Reading the interface between an antibody and FlgB

Our target is the flagellar basal body rod protein FlgB from Mesoaciditoga lauensis: MFQGIDLLQSAMGVSSLTNQVIANNIANADTPNFKASYVAAQVQSNPERVEGQVITDTSTSISNDGNNVDINQQMALLAENTIKYETLTLLTSMSFKRYSDVLTNV

Our starting binder is an antibody Fv, numbered sequentially along each chain: VH: EVQLQQSGTVLARPGTSVKMSCKASGYTSTLAFFHWVKQRPGQGLEWIGSILAGFDATNYKQKFKGKAKLTAVTSASTAYMEVNSLTNEDSAVYYCTRTGLTMRLNYWGQGTLVTVSA VL: DIQMTQTTSSLSASLGDRVTIGCRASQDIGYILNWYQQKPDGAVRLLIYYVTLLHSGVPSRFSGSGSGTHFSLTISNLEQEDIGTYFCHQLRNLKWTFGSGTKLEIK

Predicted structure:
Amino acid sequence: MFQGIDLLQSAMGVSSLTNQVIANNIANADTPNFKASYVAAQVQSNPERVEGQVITDTSTSISNDGNNVDINQQMALLAENTIKYETLTLLTSMSFKRYSDVLTNV
Amino acid sequence: EVQLQQSGTVLARPGTSVKMSCKASGYTSTLAFFHWVKQRPGQGLEWIGSILAGFDATNYKQKFKGKAKLTAVTSASTAYMEVNSLTNEDSAVYYCTRTGLTMRLNYWGQGTLVTVSA
Amino acid sequence: DIQMTQTTSSLSASLGDRVTIGCRASQDIGYILNWYQQKPDGAVRLLIYYVTLLHSGVPSRFSGSGSGTHFSLTISNLEQEDIGTYFCHQLRNLKWTFGSGTKLEIK
Repeated sequence: MFQGIDLLQSAMGVSSLTNQVIANNIANADTPNFKASYVAAQVQSNPERVEGQVITDTSTSISNDGNNVDINQQMALLAENTIKYETLTLLTSMSFKRYSDVLTNV
Repeated sequence: EVQLQQSGTVLARPGTSVKMSCKASGYTSTLAFFHWVKQRPGQGLEWIGSILAGFDATNYKQKFKGKAKLTAVTSASTAYMEVNSLTNEDSAVYYCTRTGLTMRLNYWGQGTLVTVSA
Repeated sequence: DIQMTQTTSSLSASLGDRVTIGCRASQDIGYILNWYQQKPDGAVRLLIYYVTLLHSGVPSRFSGSGSGTHFSLTISNLEQEDIGTYFCHQLRNLKWTFGSGTKLEIK
């Protein structure tokens, strides 16, 4: 069994969810009273995996209209999440390629 | 708090190899990258390559493929870099850094000075 | 490869000044850029990740801006401890390149 492949796959799923949440925040940057959400991720055991929870930030407003979306911050977080996803994809591909030769050349 | 301790100064002859280490202490996870960066005297920083500890997965800048070899011992939280066929161009300070998967947590070692002279 | 240009190699400023350090990418890198400080003794630390996000423990007088190909690091209310060399760093496609650095000195 690939150690860590389930962890990598679950992490990619949480990263995909994070991308959707950030995109939703950006789409609502001009929506009155909109509160940005984020994904809180935790590593679990047995099996080792990443789980994500969507949390809405109801704290202090940044804008006049009760909206707390900071567009420049959200774009930066989207870029960070893009790098995270690309990194996880690369690592998964490297892990799969390393083992696929063993599995196909028995 | 993660701290990175690098191995000491190396004086080496041309044509030989050097293997340097970077040991992480403090809280660390199994999914962490170690990255290696070269800085020649009076010059900027140059990325050499990266290794994901626990998977022995490596990614090198093209000019360093075959020149540098990255390894890691996960149980010792230690990454290694071996630079072979040393020349004067390899005289530099070599930094290790460590990140998680988001590439935002970046811990730097103190650097290892390598001097190559005949 | 993506080239990172810091045209100002050194900069002198007075305590309390507002200082801006520029960085330019040879192609569009979006927000995928970090800033680092190298102290005179060689120690390197992360200041800002992904253009605008402040690293833990870095004073709020540091800020970053830009996108695409043009980026800036700003230090407001310059302090003695800010002496050092500042590097931008692009991370696209996991093929990393650094700017040549801008050395900051206090008059």

The site is a helical stretch of FlgB, roughly N72 to R98, with a hydrophobic middle around I83 and L91 and charges at E80, K84 and R98. The light chain sits toward the N72 end, heavy-chain CDR-H3 covers the middle, and CDR-H2 reaches the far end. Every structure and outcome we discuss is computed, not measured.

We begin with heavy-chain L31V + light-chain L94V, which is predicted to perform about like the starting design. The heavy-chain position, in CDR-H1, has no lasting contact either way, and the light-chain one, in CDR-L3, gives up only a glancing touch on target T87 and L90. The start remains our working design.

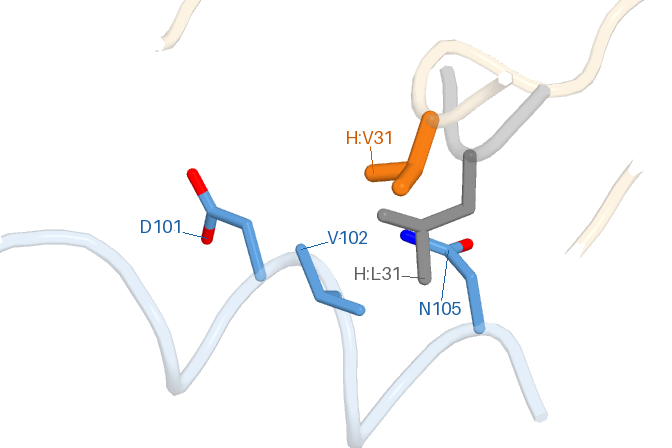
Heavy-chain L31V near target D101, V102 and N105, with the old binder laid onto the new pose, the old side chain gray, the new orange and the target blue. Throughout, dashed lines are the polar contacts of just the one model drawn; the text follows the consensus of the predictions, so the two can differ.

By the model's reckoning, light-chain I32L + L91I binds far more weakly, and we drop it. Light-chain I32, in CDR-L1, rests against target A79 and I83, while light-chain L91 grazes I83. The mutant cannot be placed reliably. Both changes only move a branch point, so shape may matter here as much as hydrophobicity.

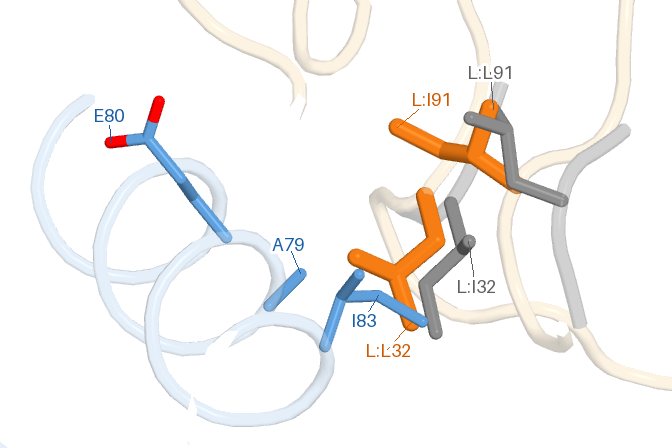
Light-chain I32L + L91I, laid onto the earlier pose, with target A79, E80 and I83.

In predicted binding, heavy-chain T30D + light-chain Y31F is neither a gain nor a loss, and is not kept. Heavy-chain position 30 stays out of contact. The light-chain ring, without its hydroxyl, still lies on target M75 but leaves A76.

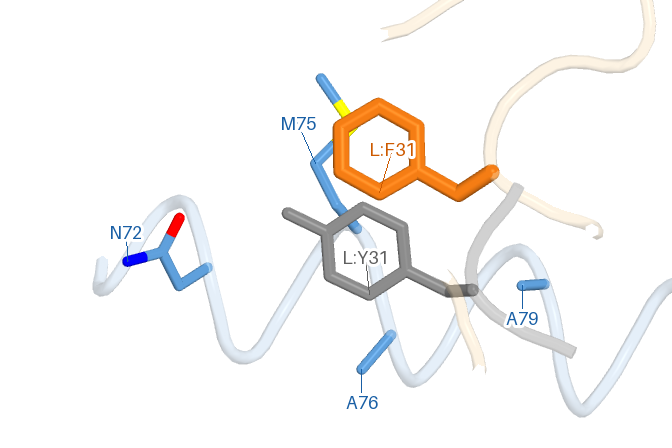
Light-chain Y31F with target N72, M75, A76 and A79.

With heavy-chain T102D + light-chain Y49K, the modelled complex holds less tightly, so we move on. Heavy-chain T102, in CDR-H3, lies against target E80 and K84, and the light-chain framework tyrosine brushes E80. No dependable pose emerges. An aspartate beside E80 might be repelled, but we cannot separate the two changes.

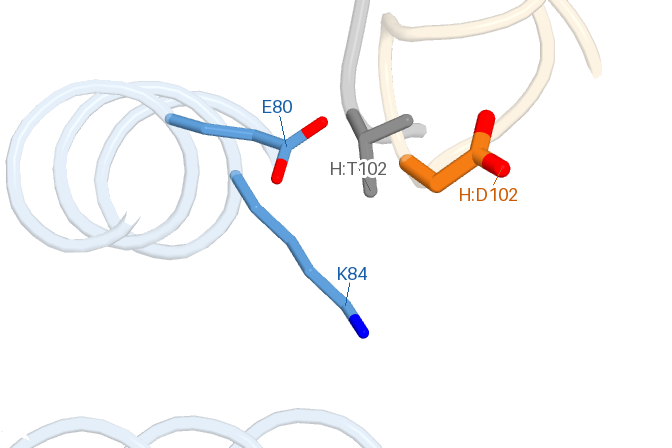
Heavy-chain T102D with target E80 and K84.

Heavy-chain L52K + T58Y, both in CDR-H2, is predicted to outperform the working design and replaces it. The lysine keeps the leucine's contact with target L91, presumably through its aliphatic stem. Where threonine hardly reached target M94, tyrosine covers both L90 and M94, plausibly burying more hydrophobic surface. Target R98 also gains a backbone hydrogen bond from heavy-chain G54 and packing from heavy-chain F55, while heavy-chain M103 reaches target T87.

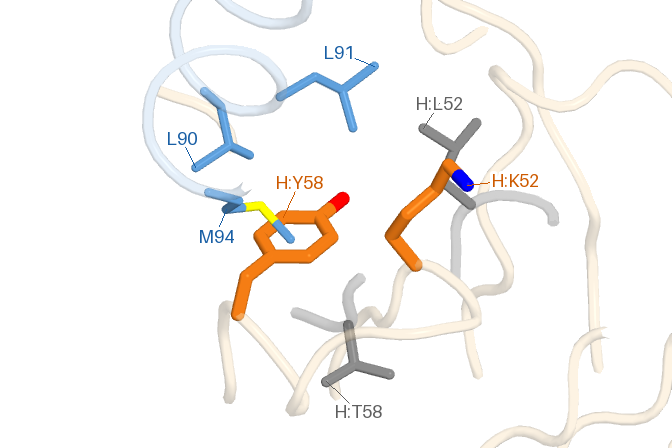
Heavy-chain L52K + T58Y with target L90, L91 and M94.

The model makes heavy-chain M103E + R104K a much weaker binder, and we discard it. In the working design, the methionine lies on target I83 and T87, and the arginine forms a salt bridge with target E80. The mutant has no trustworthy pose. Lysine preserves the positive charge, so the likelier problem is a glutamate pressed against hydrophobic I83.

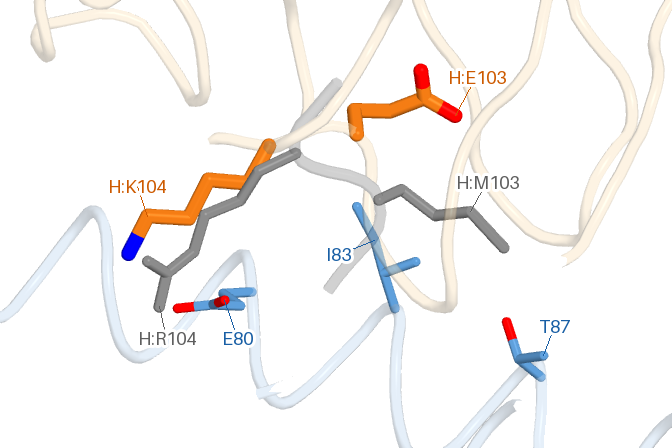
Heavy-chain M103E + R104K with target E80, I83 and T87.

For computed binding, heavy-chain T102R + light-chain L53M is a step backward and is set aside. The arginine touches target E80 without forming a salt bridge, and loses the threonine's contact with K84. The methionine, in CDR-L2, keeps target A76 but loses L77, and light-chain Y49 comes off target E80. A complementary charge nearby does not guarantee an ion pair.

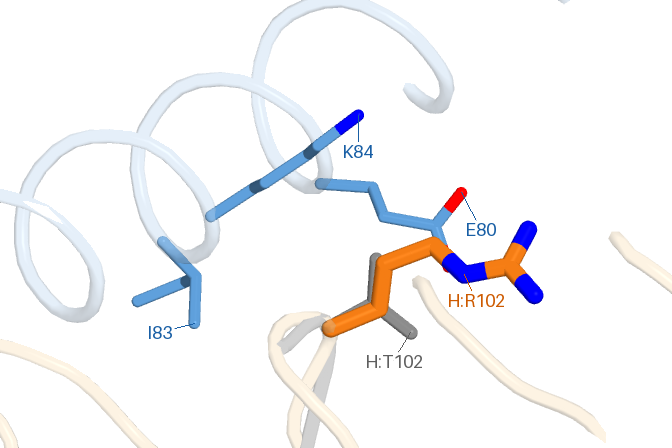
Heavy-chain T102R with target E80, I83 and K84.

The complex with heavy-chain G54F + L101F is predicted to be far looser, and neither change survives. Residue 54 trades its backbone hydrogen bond to target R98 for contacts with Q3 and G4. Residue 101 spreads from target K84 and L88 onto T87 and L91, but loses its backbone hydrogen bond to T87. Heavy-chain F55 leaves target M94 and R98, and heavy-chain Y58 leaves L90. The added bulk seems to disturb the loops' seating.

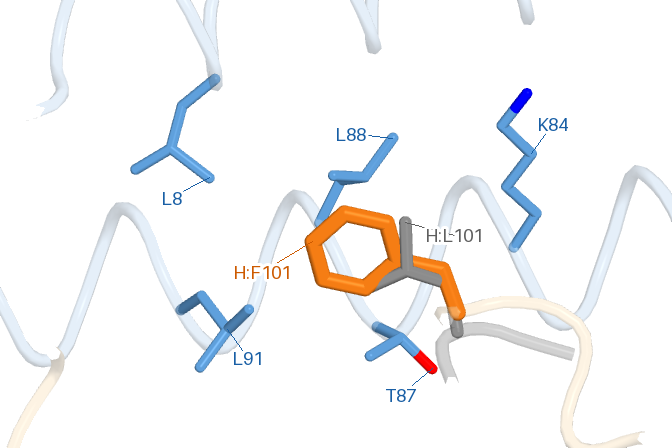
Heavy-chain L101F with target L8, K84, T87, L88 and L91.

Heavy-chain R104K + light-chain T52I comes out ahead in the prediction and becomes the working design. The lysine only grazes target E80, giving up the salt bridge, and heavy-chain T102 loses target K84. In CDR-L2, however, isoleucine settles onto target N72, Q73 and A76, which threonine scarcely reached. That packing probably outweighs the losses. Tolerating R104K here also strengthens our suspicion of M103E.

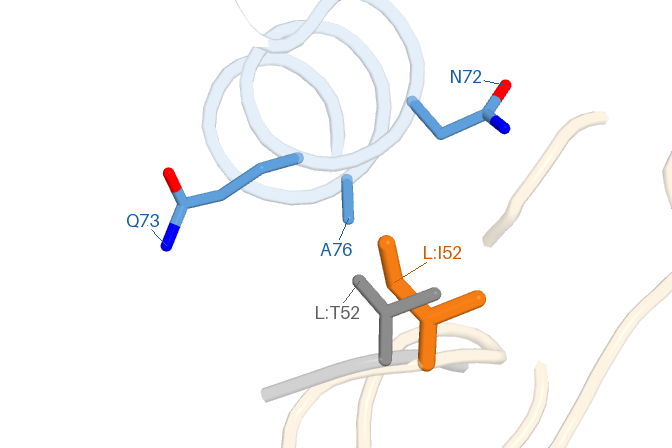
Light-chain T52I with target N72, Q73 and A76.

As the model sees it, heavy-chain F55D + K104Y is a weaker binder, so it goes no further. The phenylalanine spans target M94, S95 and R98. Aspartate keeps M94 and forms a salt bridge with R98, but offers much less packing surface. The tyrosine, like the lysine, only skims target E80, and light-chain Y49 loses that contact. The new ion pair apparently cannot cover these costs.

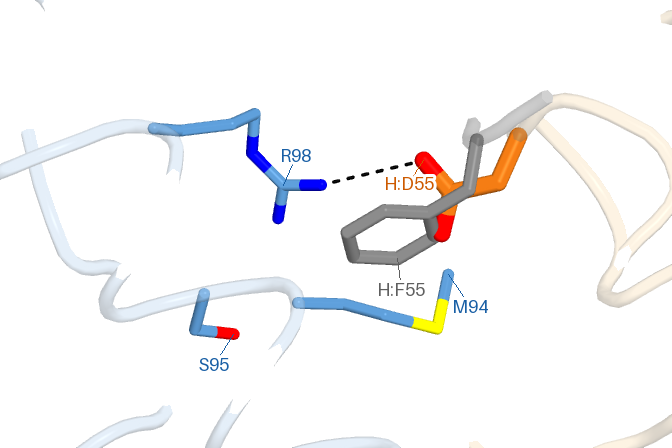
Heavy-chain F55D with target M94, S95 and R98.

In expected binding, heavy-chain F55L + light-chain I32D is a large step backward, and we reject it. It removes the ring from target M94, S95 and R98 and puts a charge where isoleucine met target I83. No convincing pose results. Burying aspartate is a plausible penalty, though either change may contribute.

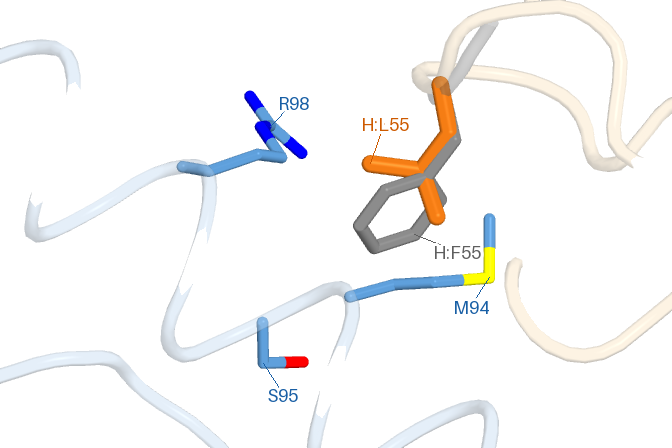
Heavy-chain F55L with target M94, S95 and R98.

With light-chain Y50M + L94N, the predicted complex is less tight, and the working design stands. The CDR-L2 tyrosine spans target A76, A79, E80 and I83; methionine keeps the first three but misses I83. The asparagine loses a faint touch on target L90. Since valine there was tolerated, the lost ring is the stronger suspect.

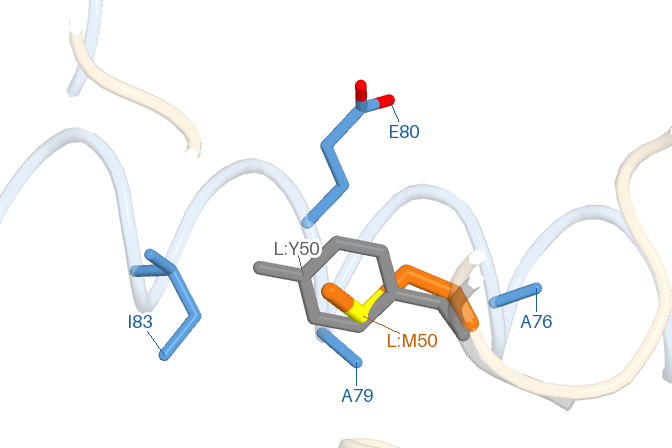
Light-chain Y50M with target A76, A79, E80 and I83.

Light-chain L53N + L91N is computed to outperform the working design, and we adopt it. Residue 53 now only brushes target A76, while residue 91 grazes target I83 as before. Elsewhere, heavy-chain K104 forms a salt bridge with target E80, light-chain I32 gains target A79, and light-chain Y50 loses A76. The asparagines' own contacts don't explain the gain, which may be indirect.

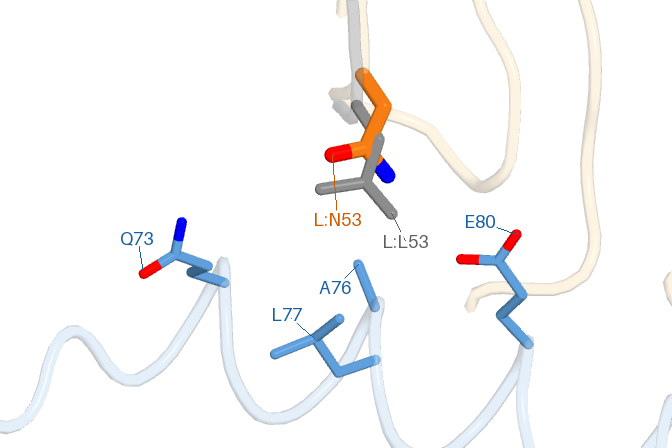
Light-chain L53N with target Q73, A76, L77 and E80.

By the model's estimate, light-chain Y31F + N91D binds much more weakly and is left behind. Light-chain Y31 by now hydrogen-bonds to target N72; phenylalanine keeps M75 and A76 but cannot make that bond. The aspartate sits at the edge of target I83. Heavy-chain M103 loses target I83 and T87, and heavy-chain K52 loses M94. Y31F was tolerated earlier, which points toward the new charge, although the hydroxyl may matter more now.

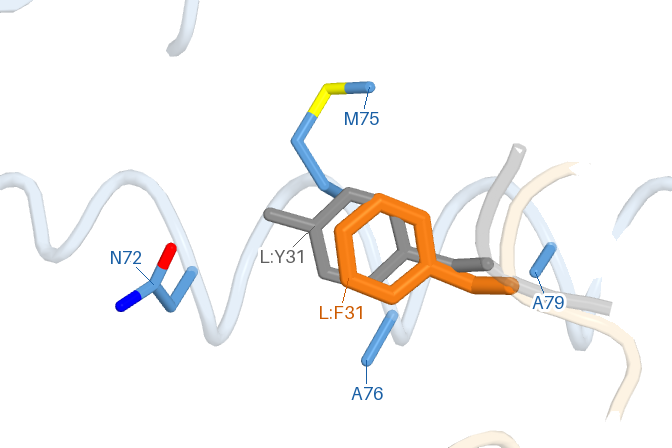
Light-chain Y31F with target N72, M75, A76 and A79.

For predicted binding, heavy-chain T102I + light-chain Y31G is a major setback, and is not kept. Isoleucine extends from target E80 to I83 and K84, but glycine abandons target N72, M75 and A76. The pose shifts, pulling heavy-chain K52 off target L91 and M94 and breaking the bond between heavy-chain G54 and target R98. Losing the tyrosine may unseat the whole binder.

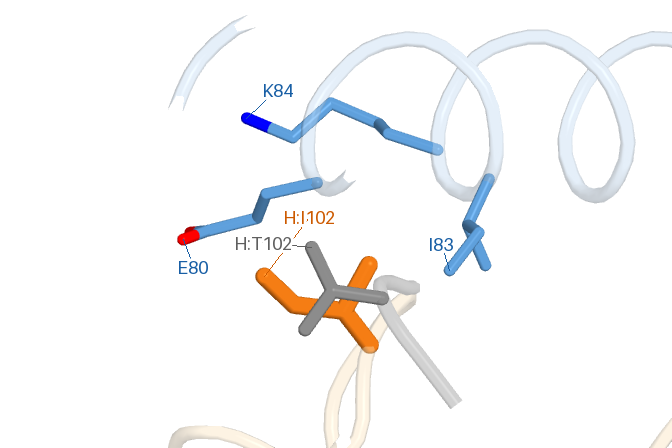
Heavy-chain T102I with target E80, I83 and K84.

Our best design therefore carries heavy-chain L52K + T58Y + R104K and light-chain T52I + L53N + L91N. It has a confidently modelled interface and is predicted to bind far better than the start: VH: EVQLQQSGTVLARPGTSVKMSCKASGYTSTLAFFHWVKQRPGQGLEWIGSIKAGFDAYNYKQKFKGKAKLTAVTSASTAYMEVNSLTNEDSAVYYCTRTGLTMKLNYWGQGTLVTVSA VL: DIQMTQTTSSLSASLGDRVTIGCRASQDIGYILNWYQQKPDGAVRLLIYYVINLHSGVPSRFSGSGSGTHFSLTISNLEQEDIGTYFCHQNRNLKWTFGSGTKLEIK

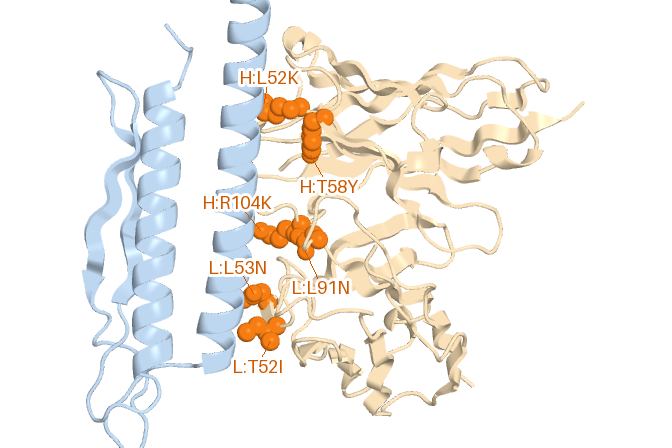
The final complex, with the target pale blue, the binder pale orange and the changed side chains as orange spheres.

So what does FlgB want? Remembering that our changes came in pairs, the predictions favor packing along the whole helical face. Around target N72 to A76, they favor light-chain Y31, with its ring and hydroxyl, and hydrophobic light-chain I52. Around target I83, they favor light-chain I32, aromatic light-chain Y50 and nonpolar heavy-chain M103. Beside target E80, they favor a small threonine at heavy-chain 102 and a positive side chain at heavy-chain 104. Toward target L90, M94 and R98, they favor rings at heavy-chain 55 and 58, with heavy-chain F33 and K52 on target L91.

The predictions argue against acidic side chains near target I83, against bulk where heavy-chain G54 and L101 make backbone hydrogen bonds, and against trading a well-seated aromatic ring for a smaller side chain, even one that offers a salt bridge.